Mutations in a nanobody designed against L-rhamnose mutarotase

Target, L-rhamnose mutarotase from Chloroflexota: MNMPDKKIIILHVDLAEDKSKIQEYIDYHADVWPEVIEDLRKRPVGRMRIYNSNNRLVMLLEVEKDFNIEDGIHIEPPQPKVAEWSTAMTPLLKKLENGKIDEWAPMNIVFDTKDYYQ

Starting nanobody (VHH): QVQLQESGGGLVQAGGSLRLSCTTSGLTLSDAILSWFRQAPGEEREFVGAISGSTGYTDYADSVKGRFTISRDNAKNTFYLQMNSLKTEDTAVYYCAALKLVSKIMGLYEAYWGQGTQVTVSS

Backbone model:
Amino acid sequence: MNMPDKKIIILHVDLAEDKSKIQEYIDYHADVWPEVIEDLRKRPVGRMRIYNSNNRLVMLLEVEKDFNIEDGIHIEPPQPKVAEWSTAMTPLLKKLENGKIDEWAPMNIVFDTKDYYQ
Amino acid sequence: QVQLQESGGGLVQAGGSLRLSCTTSGLTLSDAILSWFRQAPGEEREFVGAISGSTGYTDYADSVKGRFTISRDNAKNTFYLQMNSLKTEDTAVYYCAALKLVSKIMGLYEAYWGQGTQVTVSS
């Protein structure tokens, strides 16, 4: 396939099971700091949408077809306000048994009606 | 466990110089963003500058550019803030911080802070 189409990557992560932390995450994303929005515009991604149910987050992320998510999408070093935003988000994520926070992970497609329709 | 401790604060006359140190433990400096912040009474904490531990790239607040320099000594697990041409406006508690990358995909950091050291610039 030689089309330079965009694709959507689906990612997931869990927030802490604490209802106040879940609400805090939602509240932050209802009024994202201008510096964070400016930073997102510079990243090698298109439209980003984040959905929530209970403590689960799912992201729909538009990228170029040949994009490798393992390279990450962050800009390093972060601008100071972007770093501040990031450190505010980190404690809202679920702590795993190994002591690390949960991390955004890609999901695989398991069913697409396109494979059956003409 | 990551720990940071500032030293080298004190009283200095305007126009003078002062060097702050941040000694770290439990952290590999080459893997972190090493930063200085300051806070005057009744004000919000203000970014002063940062150095990338891996690349050595630096960034400074406009108010200190040309006067302050951040450096690091990875062998001593220590990074520094050299403050020259000090002004009374530089009076604040200075904090060192280290940002450790904890999520590569979205660029999430965990911040570790020192306890602060007072710098007072007298006229």

The target site includes a hydrophobic cluster (Leu11, Met48, Met59, Ile69, Ile73, Trp104), a loop carrying His74, Glu76, Pro77 and Pro78, and a helix presenting Ser86, Thr87, Met89 and Thr90. The binder's CDR3 meets the cluster with Ile105 and Met106 and also reaches the loop and helix, while CDR1 and CDR2 lie against the loop.

Numbering is sequential along each chain, not an antibody scheme. Each variant is made from and compared with the template, the best design so far. All structures and binding changes here are computed predictions, not experimental observations.

1. Q: What does p.Val102Leu do in CDR3? A: It is predicted to be neutral, and the template stays. Valine rests against target Ile101, whereas the longer leucine only grazes target Thr90, Ile101 and Glu103. The extra carbon appears to add no useful packing.

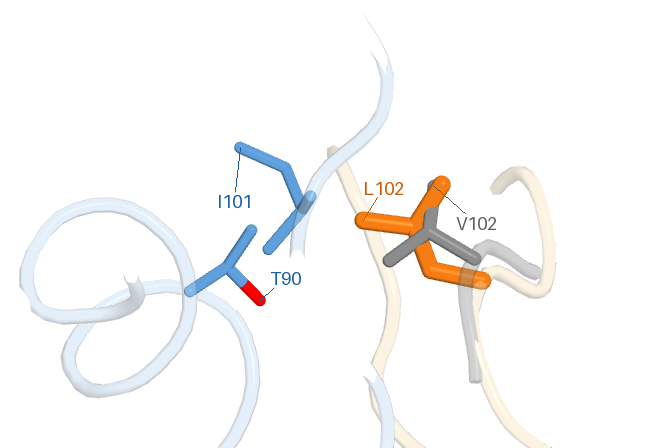
Position 102 with p.Val102Leu, showing the old side chain in gray, the new one in orange, and target Thr90 and Ile101 in blue. Here and below, any dashes link polar atoms that lie close in one sampled model; the discussion ignores those that don't recur across predictions.

2. Q: How do p.Glu110Ser and p.Ala111Pro fare together in CDR3? A: Predicted binding is improved, and this variant becomes the template. Ser110 brushes target Thr90, where glutamate has no stable contact, and Pro111 keeps alanine's contact with target Thr87. Binder Ser52 and Ser54 gain hydrogen bonds to target Glu76. Proline may stiffen CDR3, but neither mutation can be credited alone.

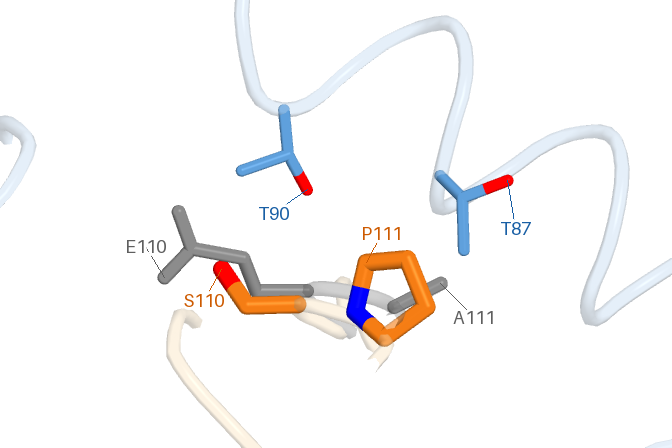
Mutations p.Glu110Ser and p.Ala111Pro beside target Thr87 and Thr90.

3. Q: What follows from p.Ser52Asp in CDR2 with p.Leu99Phe in CDR3? A: The predicted effect is strongly negative. The variant cannot be placed reliably on the target, so its contacts are unknown. Ser52 hydrogen-bonds to target Glu76, which aspartate might repel, while phenylalanine might crowd a spot where Leu99 makes only light contact.

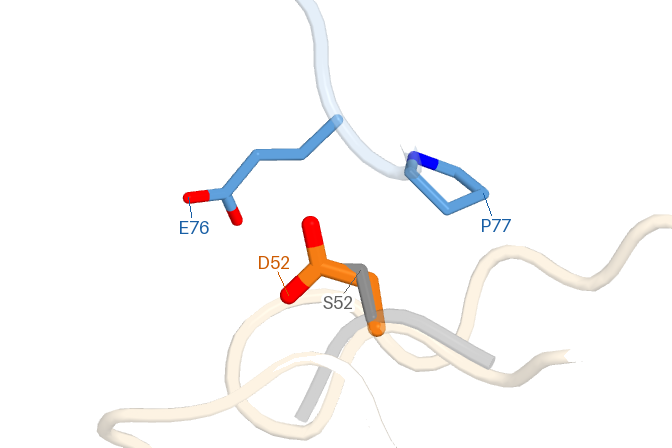
Mutation p.Ser52Asp, overlaid on the template's pose, with target Glu76 and Pro77.

4. Q: What is the effect of p.Leu108Thr in CDR3? A: It is predicted to be deleterious. Leucine lies against target Ser86, Met89 and Leu93, but threonine settles on target Thr90 instead. A shorter, more polar side chain probably covers this largely hydrophobic patch poorly.

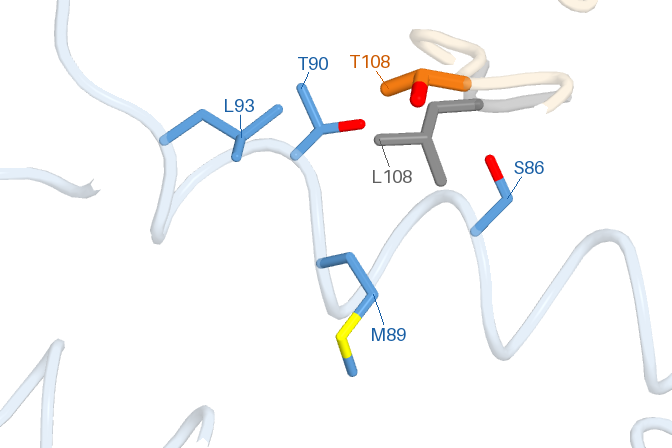
Mutation p.Leu108Thr with target Ser86, Met89, Thr90 and Leu93.

5. Q: What about p.Ser54Asn in CDR2 with p.Leu108Glu? A: Predicted binding is reduced. Asn54 lacks serine's hydrogen bond to target Glu76, and Glu108 leaves leucine's patch for target Thr90. A charge plausibly suits that patch badly, although either loss could matter.

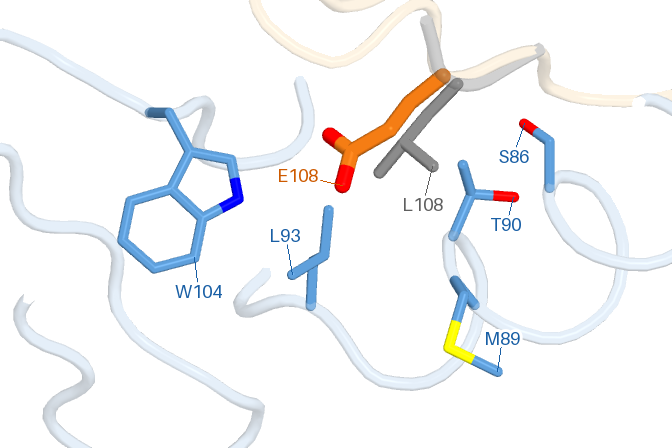
Mutation p.Leu108Glu among target Ser86, Met89, Thr90, Leu93 and Trp104.

6. Q: How does CDR3 respond to p.Val102Thr and p.Gly107Ser? A: The pair is predicted to be strongly deleterious. Ser107 adds hydrogen bonds to target Arg43 and His74, but Thr102 loses valine's packing against target Ile101, and binder Ile33 loses target Glu76 and Pro77. The new polar bonds apparently fail to offset the lost packing.

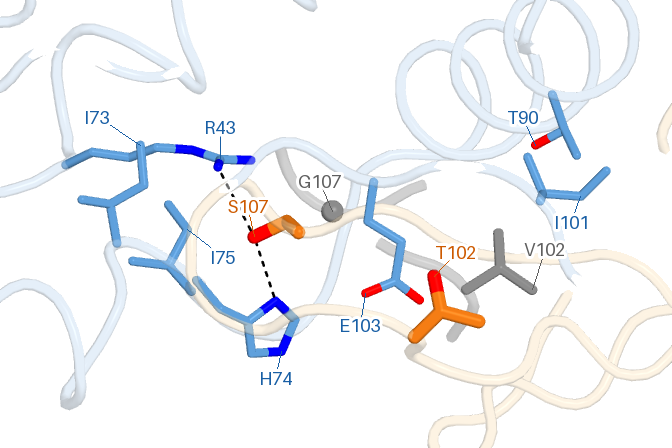
Mutations p.Val102Thr and p.Gly107Ser near target Arg43, His74, Ile101 and Glu103.

7. Q: What happens with p.Ile33Tyr in CDR1 plus p.Leu108Tyr? A: The predicted effect is negative. Tyr108 keeps leucine's partners, while Tyr33 retains target Pro77 and Pro78 but loses Glu76. Binder Phe47 also parts from target Pro80. The losses point toward position 33, though this variant cannot separate the mutations.

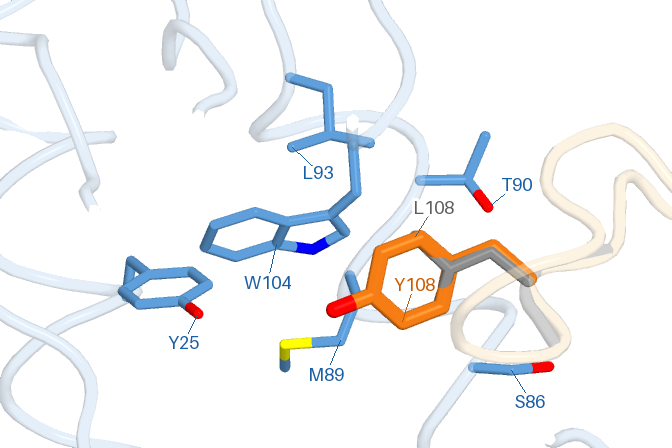
Mutation p.Leu108Tyr with target Tyr25, Ser86, Met89, Leu93 and Trp104.

8. Q: What does p.Ser52Tyr do? A: It reduces predicted binding. Tyrosine reaches target Pro77 and Pro78 but gives up serine's hydrogen bond to target Glu76, and binder Ile33 and Phe47 both lose packing. The ring may be too bulky for the binder to sit close to this loop.

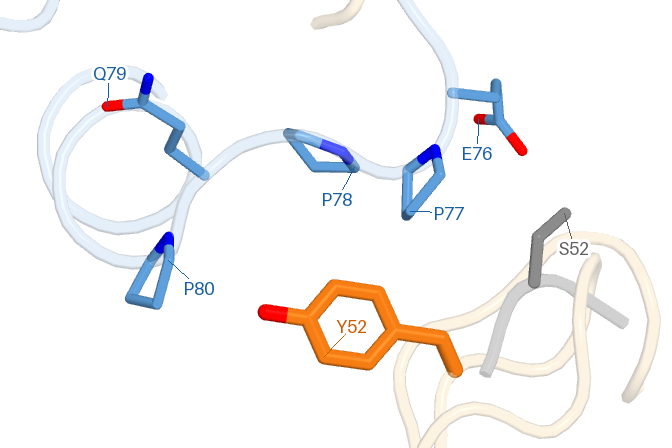
Mutation p.Ser52Tyr along target Glu76 through Pro80.

9. Q: How does p.Tyr57Asn fare in CDR2? A: It is predicted to be beneficial and joins the template. Tyrosine only skims target Glu76 and Pro77, whereas asparagine hydrogen-bonds to the backbone of Glu76. A compact amide seems a better match for this edge of the loop.

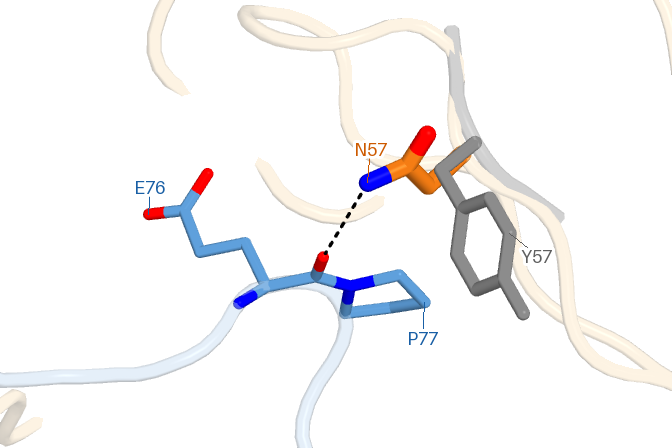
Mutation p.Tyr57Asn beside target Glu76 and Pro77.

10. Q: What comes of p.Leu108Val? A: Predicted binding is greatly reduced. Leucine's packing with target Ser86, Met89 and Leu93 gives way to glancing contacts, and binder Ile105 loses target Trp104. Valine is hydrophobic too, so reach and shape appear to matter here.

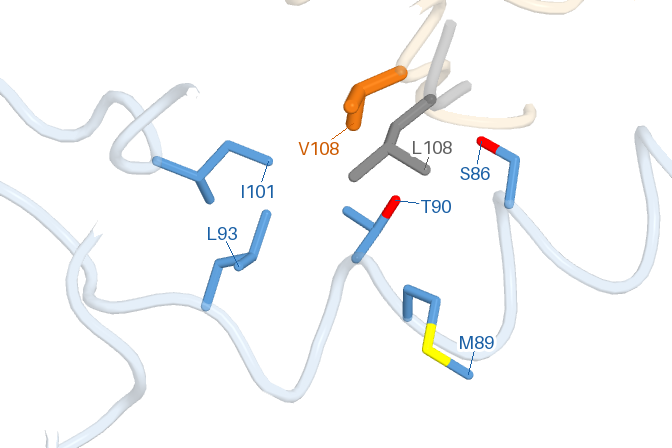
Mutation p.Leu108Val with target Ser86, Met89, Thr90, Leu93 and Ile101.

11. Q: What does p.Leu108Tyr do on its own? A: The predicted effect is positive, and the mutation is carried forward. Like leucine, tyrosine meets target Ser86, Met89 and Leu93, perhaps covering them more fully. The backbone hydrogen bond to target Ser86 shifts from binder Tyr109 to Gly107. This suggests that Tyr33 is the liability in variant 7, although the templates also differ at position 57.

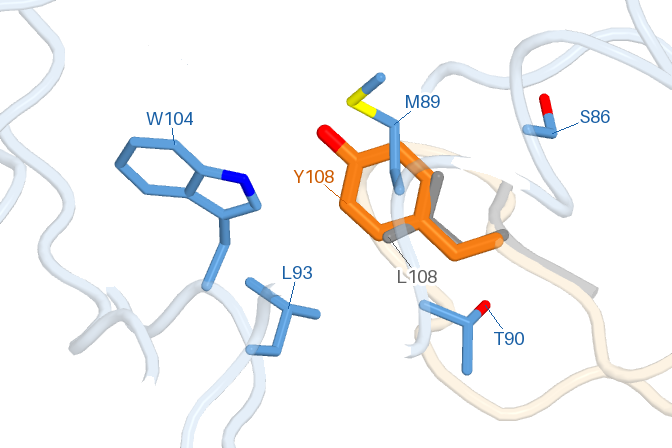
Mutation p.Leu108Tyr among target Ser86, Met89, Thr90, Leu93 and Trp104.

12. Q: What is the result of p.Pro111His? A: It is predicted to be deleterious. Histidine still touches target Thr87, but binder Gly107 and Tyr109 lose their contacts with target Ser86. Proline may therefore help by shaping the CDR3 backbone.

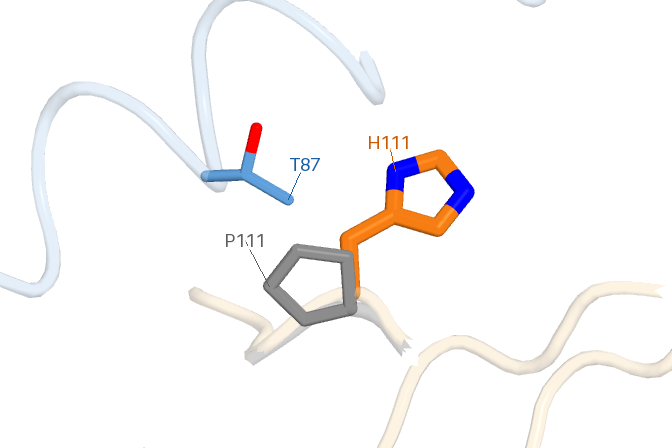
Mutation p.Pro111His next to target Thr87.

13. Q: How does p.Thr58Ser fare in CDR2? A: Predicted binding is unchanged, and the template keeps threonine. Both residues merely brush target Pro77, so the methyl group seems to contribute little.

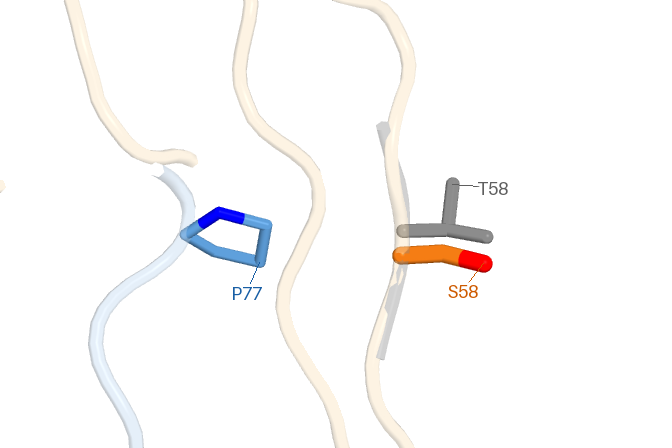
Mutation p.Thr58Ser near target Pro77.

14. Q: What follows from p.Gly107Arg? A: The predicted effect is negative. Arginine keeps glycine's backbone bond to target Ser86 and adds a salt bridge to target Glu76 and a hydrogen bond to His74. However, binder Lys104 and Met106 lose backbone bonds to target His74 and Arg43, respectively. Accommodating the long side chain may displace its neighbors.

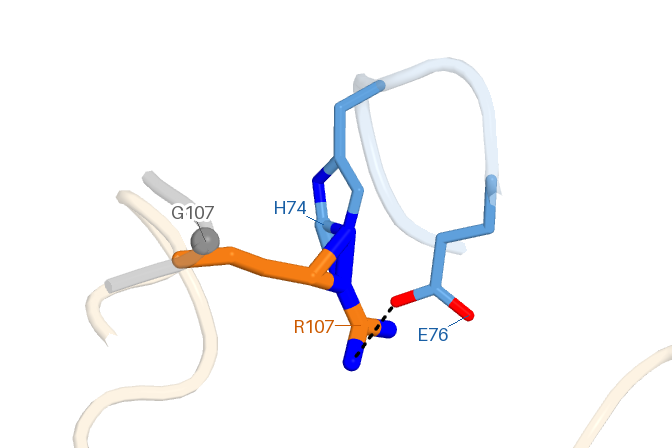
Mutation p.Gly107Arg with target His74 and Glu76.

15. Q: What about p.Asp59Met in CDR2 with p.Gly107Gln? A: The pair is predicted to be neutral and is not kept. Met59 lies against target Pro77 through Gln79, improving on aspartate's faint contact, and Gln107 hydrogen-bonds to target Ile73, His74 and Glu76 instead of Ser86. Binder Lys104 meanwhile loses contacts with target Glu70, Asp71 and His74, so gains and losses may cancel.

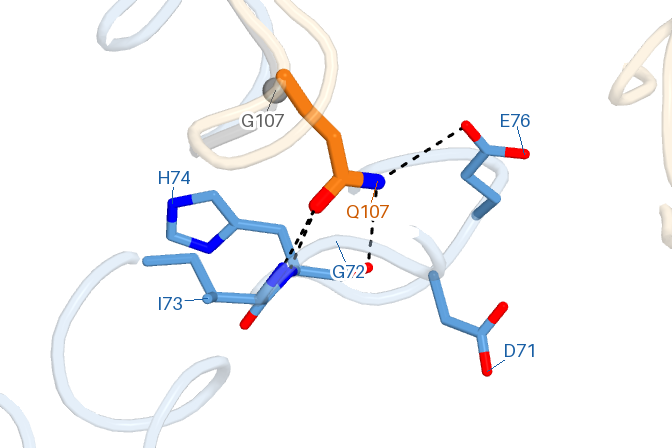
Mutation p.Gly107Gln beside target Asp71 through His74 and Glu76.

16. Q: How do p.Tyr108Trp and p.Tyr109Lys fare together? A: Predicted binding is sharply reduced. Trp108 leaves target Met89 and Leu93 for the loop at His74, Glu76 and Pro78. Lys109 loses tyrosine's hydrogen bond to target Glu76 and its packing against Pro78 and Ser86. CDR3 appears to rearrange, and either mutation could be responsible.

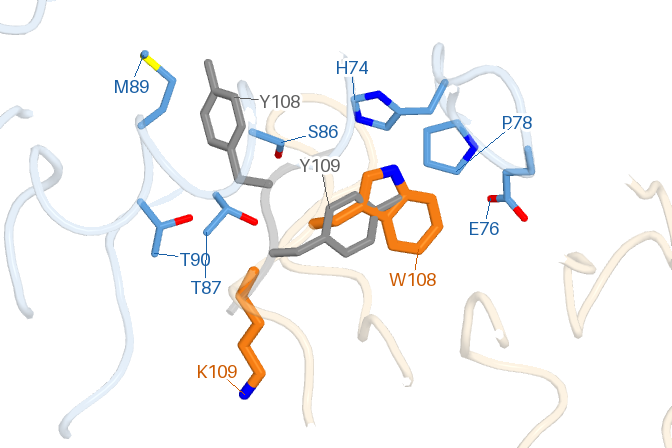
Mutations p.Tyr108Trp and p.Tyr109Lys with target His74, Glu76, Pro78, Ser86 and Thr90.

17. Q: What does p.Val102Ala do? A: It leaves predicted binding unchanged, so valine stays. Alanine keeps target Ile101 and loses Thr90, while binder Ile105 gains contacts with target Glu103, which may compensate.

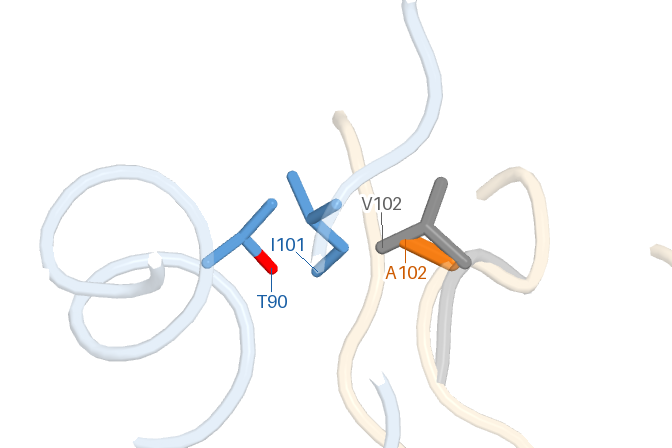
Mutation p.Val102Ala beside target Thr90 and Ile101.

18. Q: What happens when p.Tyr108Leu and p.Pro111Ala restore the starting residues? A: The combination is predicted to be deleterious. Leu108 keeps tyrosine's partners, but Ala111 only grazes target Thr87, and binder Tyr109 trades packing against target Ser86 for a backbone bond. This agrees with variants 11 and 12, without showing each mutation's share.

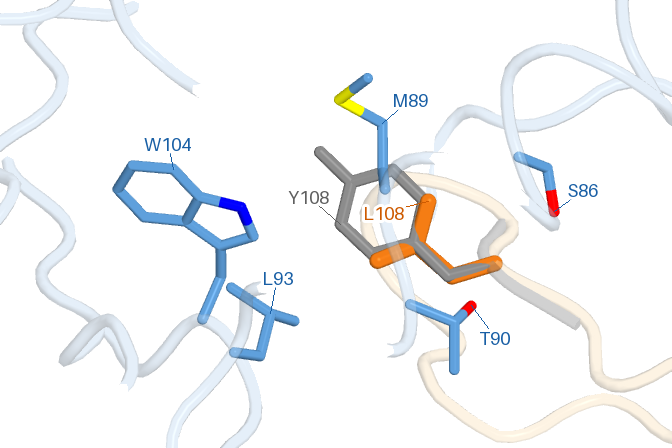
Mutation p.Tyr108Leu among target Ser86, Met89, Thr90, Leu93 and Trp104.

The best design is variant 11, which carries p.Tyr57Asn, p.Leu108Tyr, p.Glu110Ser and p.Ala111Pro. Its predicted binding is greatly improved over the start, and its interface is modelled with confidence.

Final sequence: QVQLQESGGGLVQAGGSLRLSCTTSGLTLSDAILSWFRQAPGEEREFVGAISGSTGNTDYADSVKGRFTISRDNAKNTFYLQMNSLKTEDTAVYYCAALKLVSKIMGYYSPYWGQGTQVTVSS

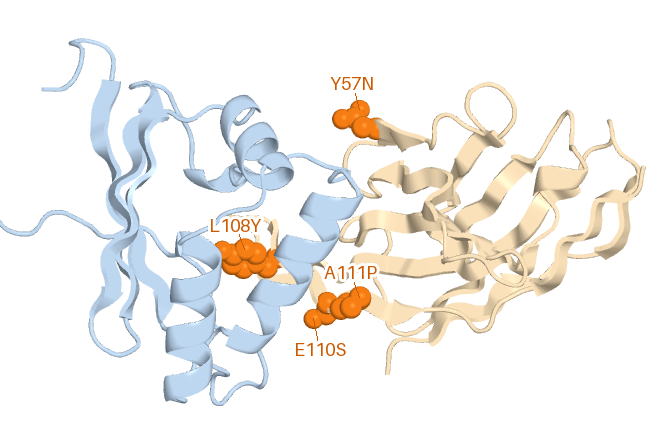
The whole final complex, with the target in pale blue, the binder in pale orange and side chains that differ from the start as orange spheres.

Against this target, the predictions favor a CDR3 that spans the hydrophobic cluster, loop and helix. Binder Ile105 and Met106 supply nonpolar packing in the cluster and Lys104 adds hydrogen bonds, although none of these is varied. Tyr109 links the target's loop and helix. Binder position 108 does best with a large, mostly hydrophobic side chain that reaches target Met89 and Leu93, with tyrosine ahead of leucine and leucine ahead of threonine or valine. Proline is favored at binder position 111, while position 102 tolerates alanine, valine or leucine.

Facing target Glu76 and the adjacent prolines, the predictions favor binder Ile33 with small, uncharged polar residues in CDR2: Ser52, Ser54 and Asn57. They disfavor a bulky ring at 52, and possibly a ring at 33 or an acid at 52. No variant replacing binder Gly107 improves predicted binding, which suggests avoiding side chains that gain contacts at the expense of their neighbors.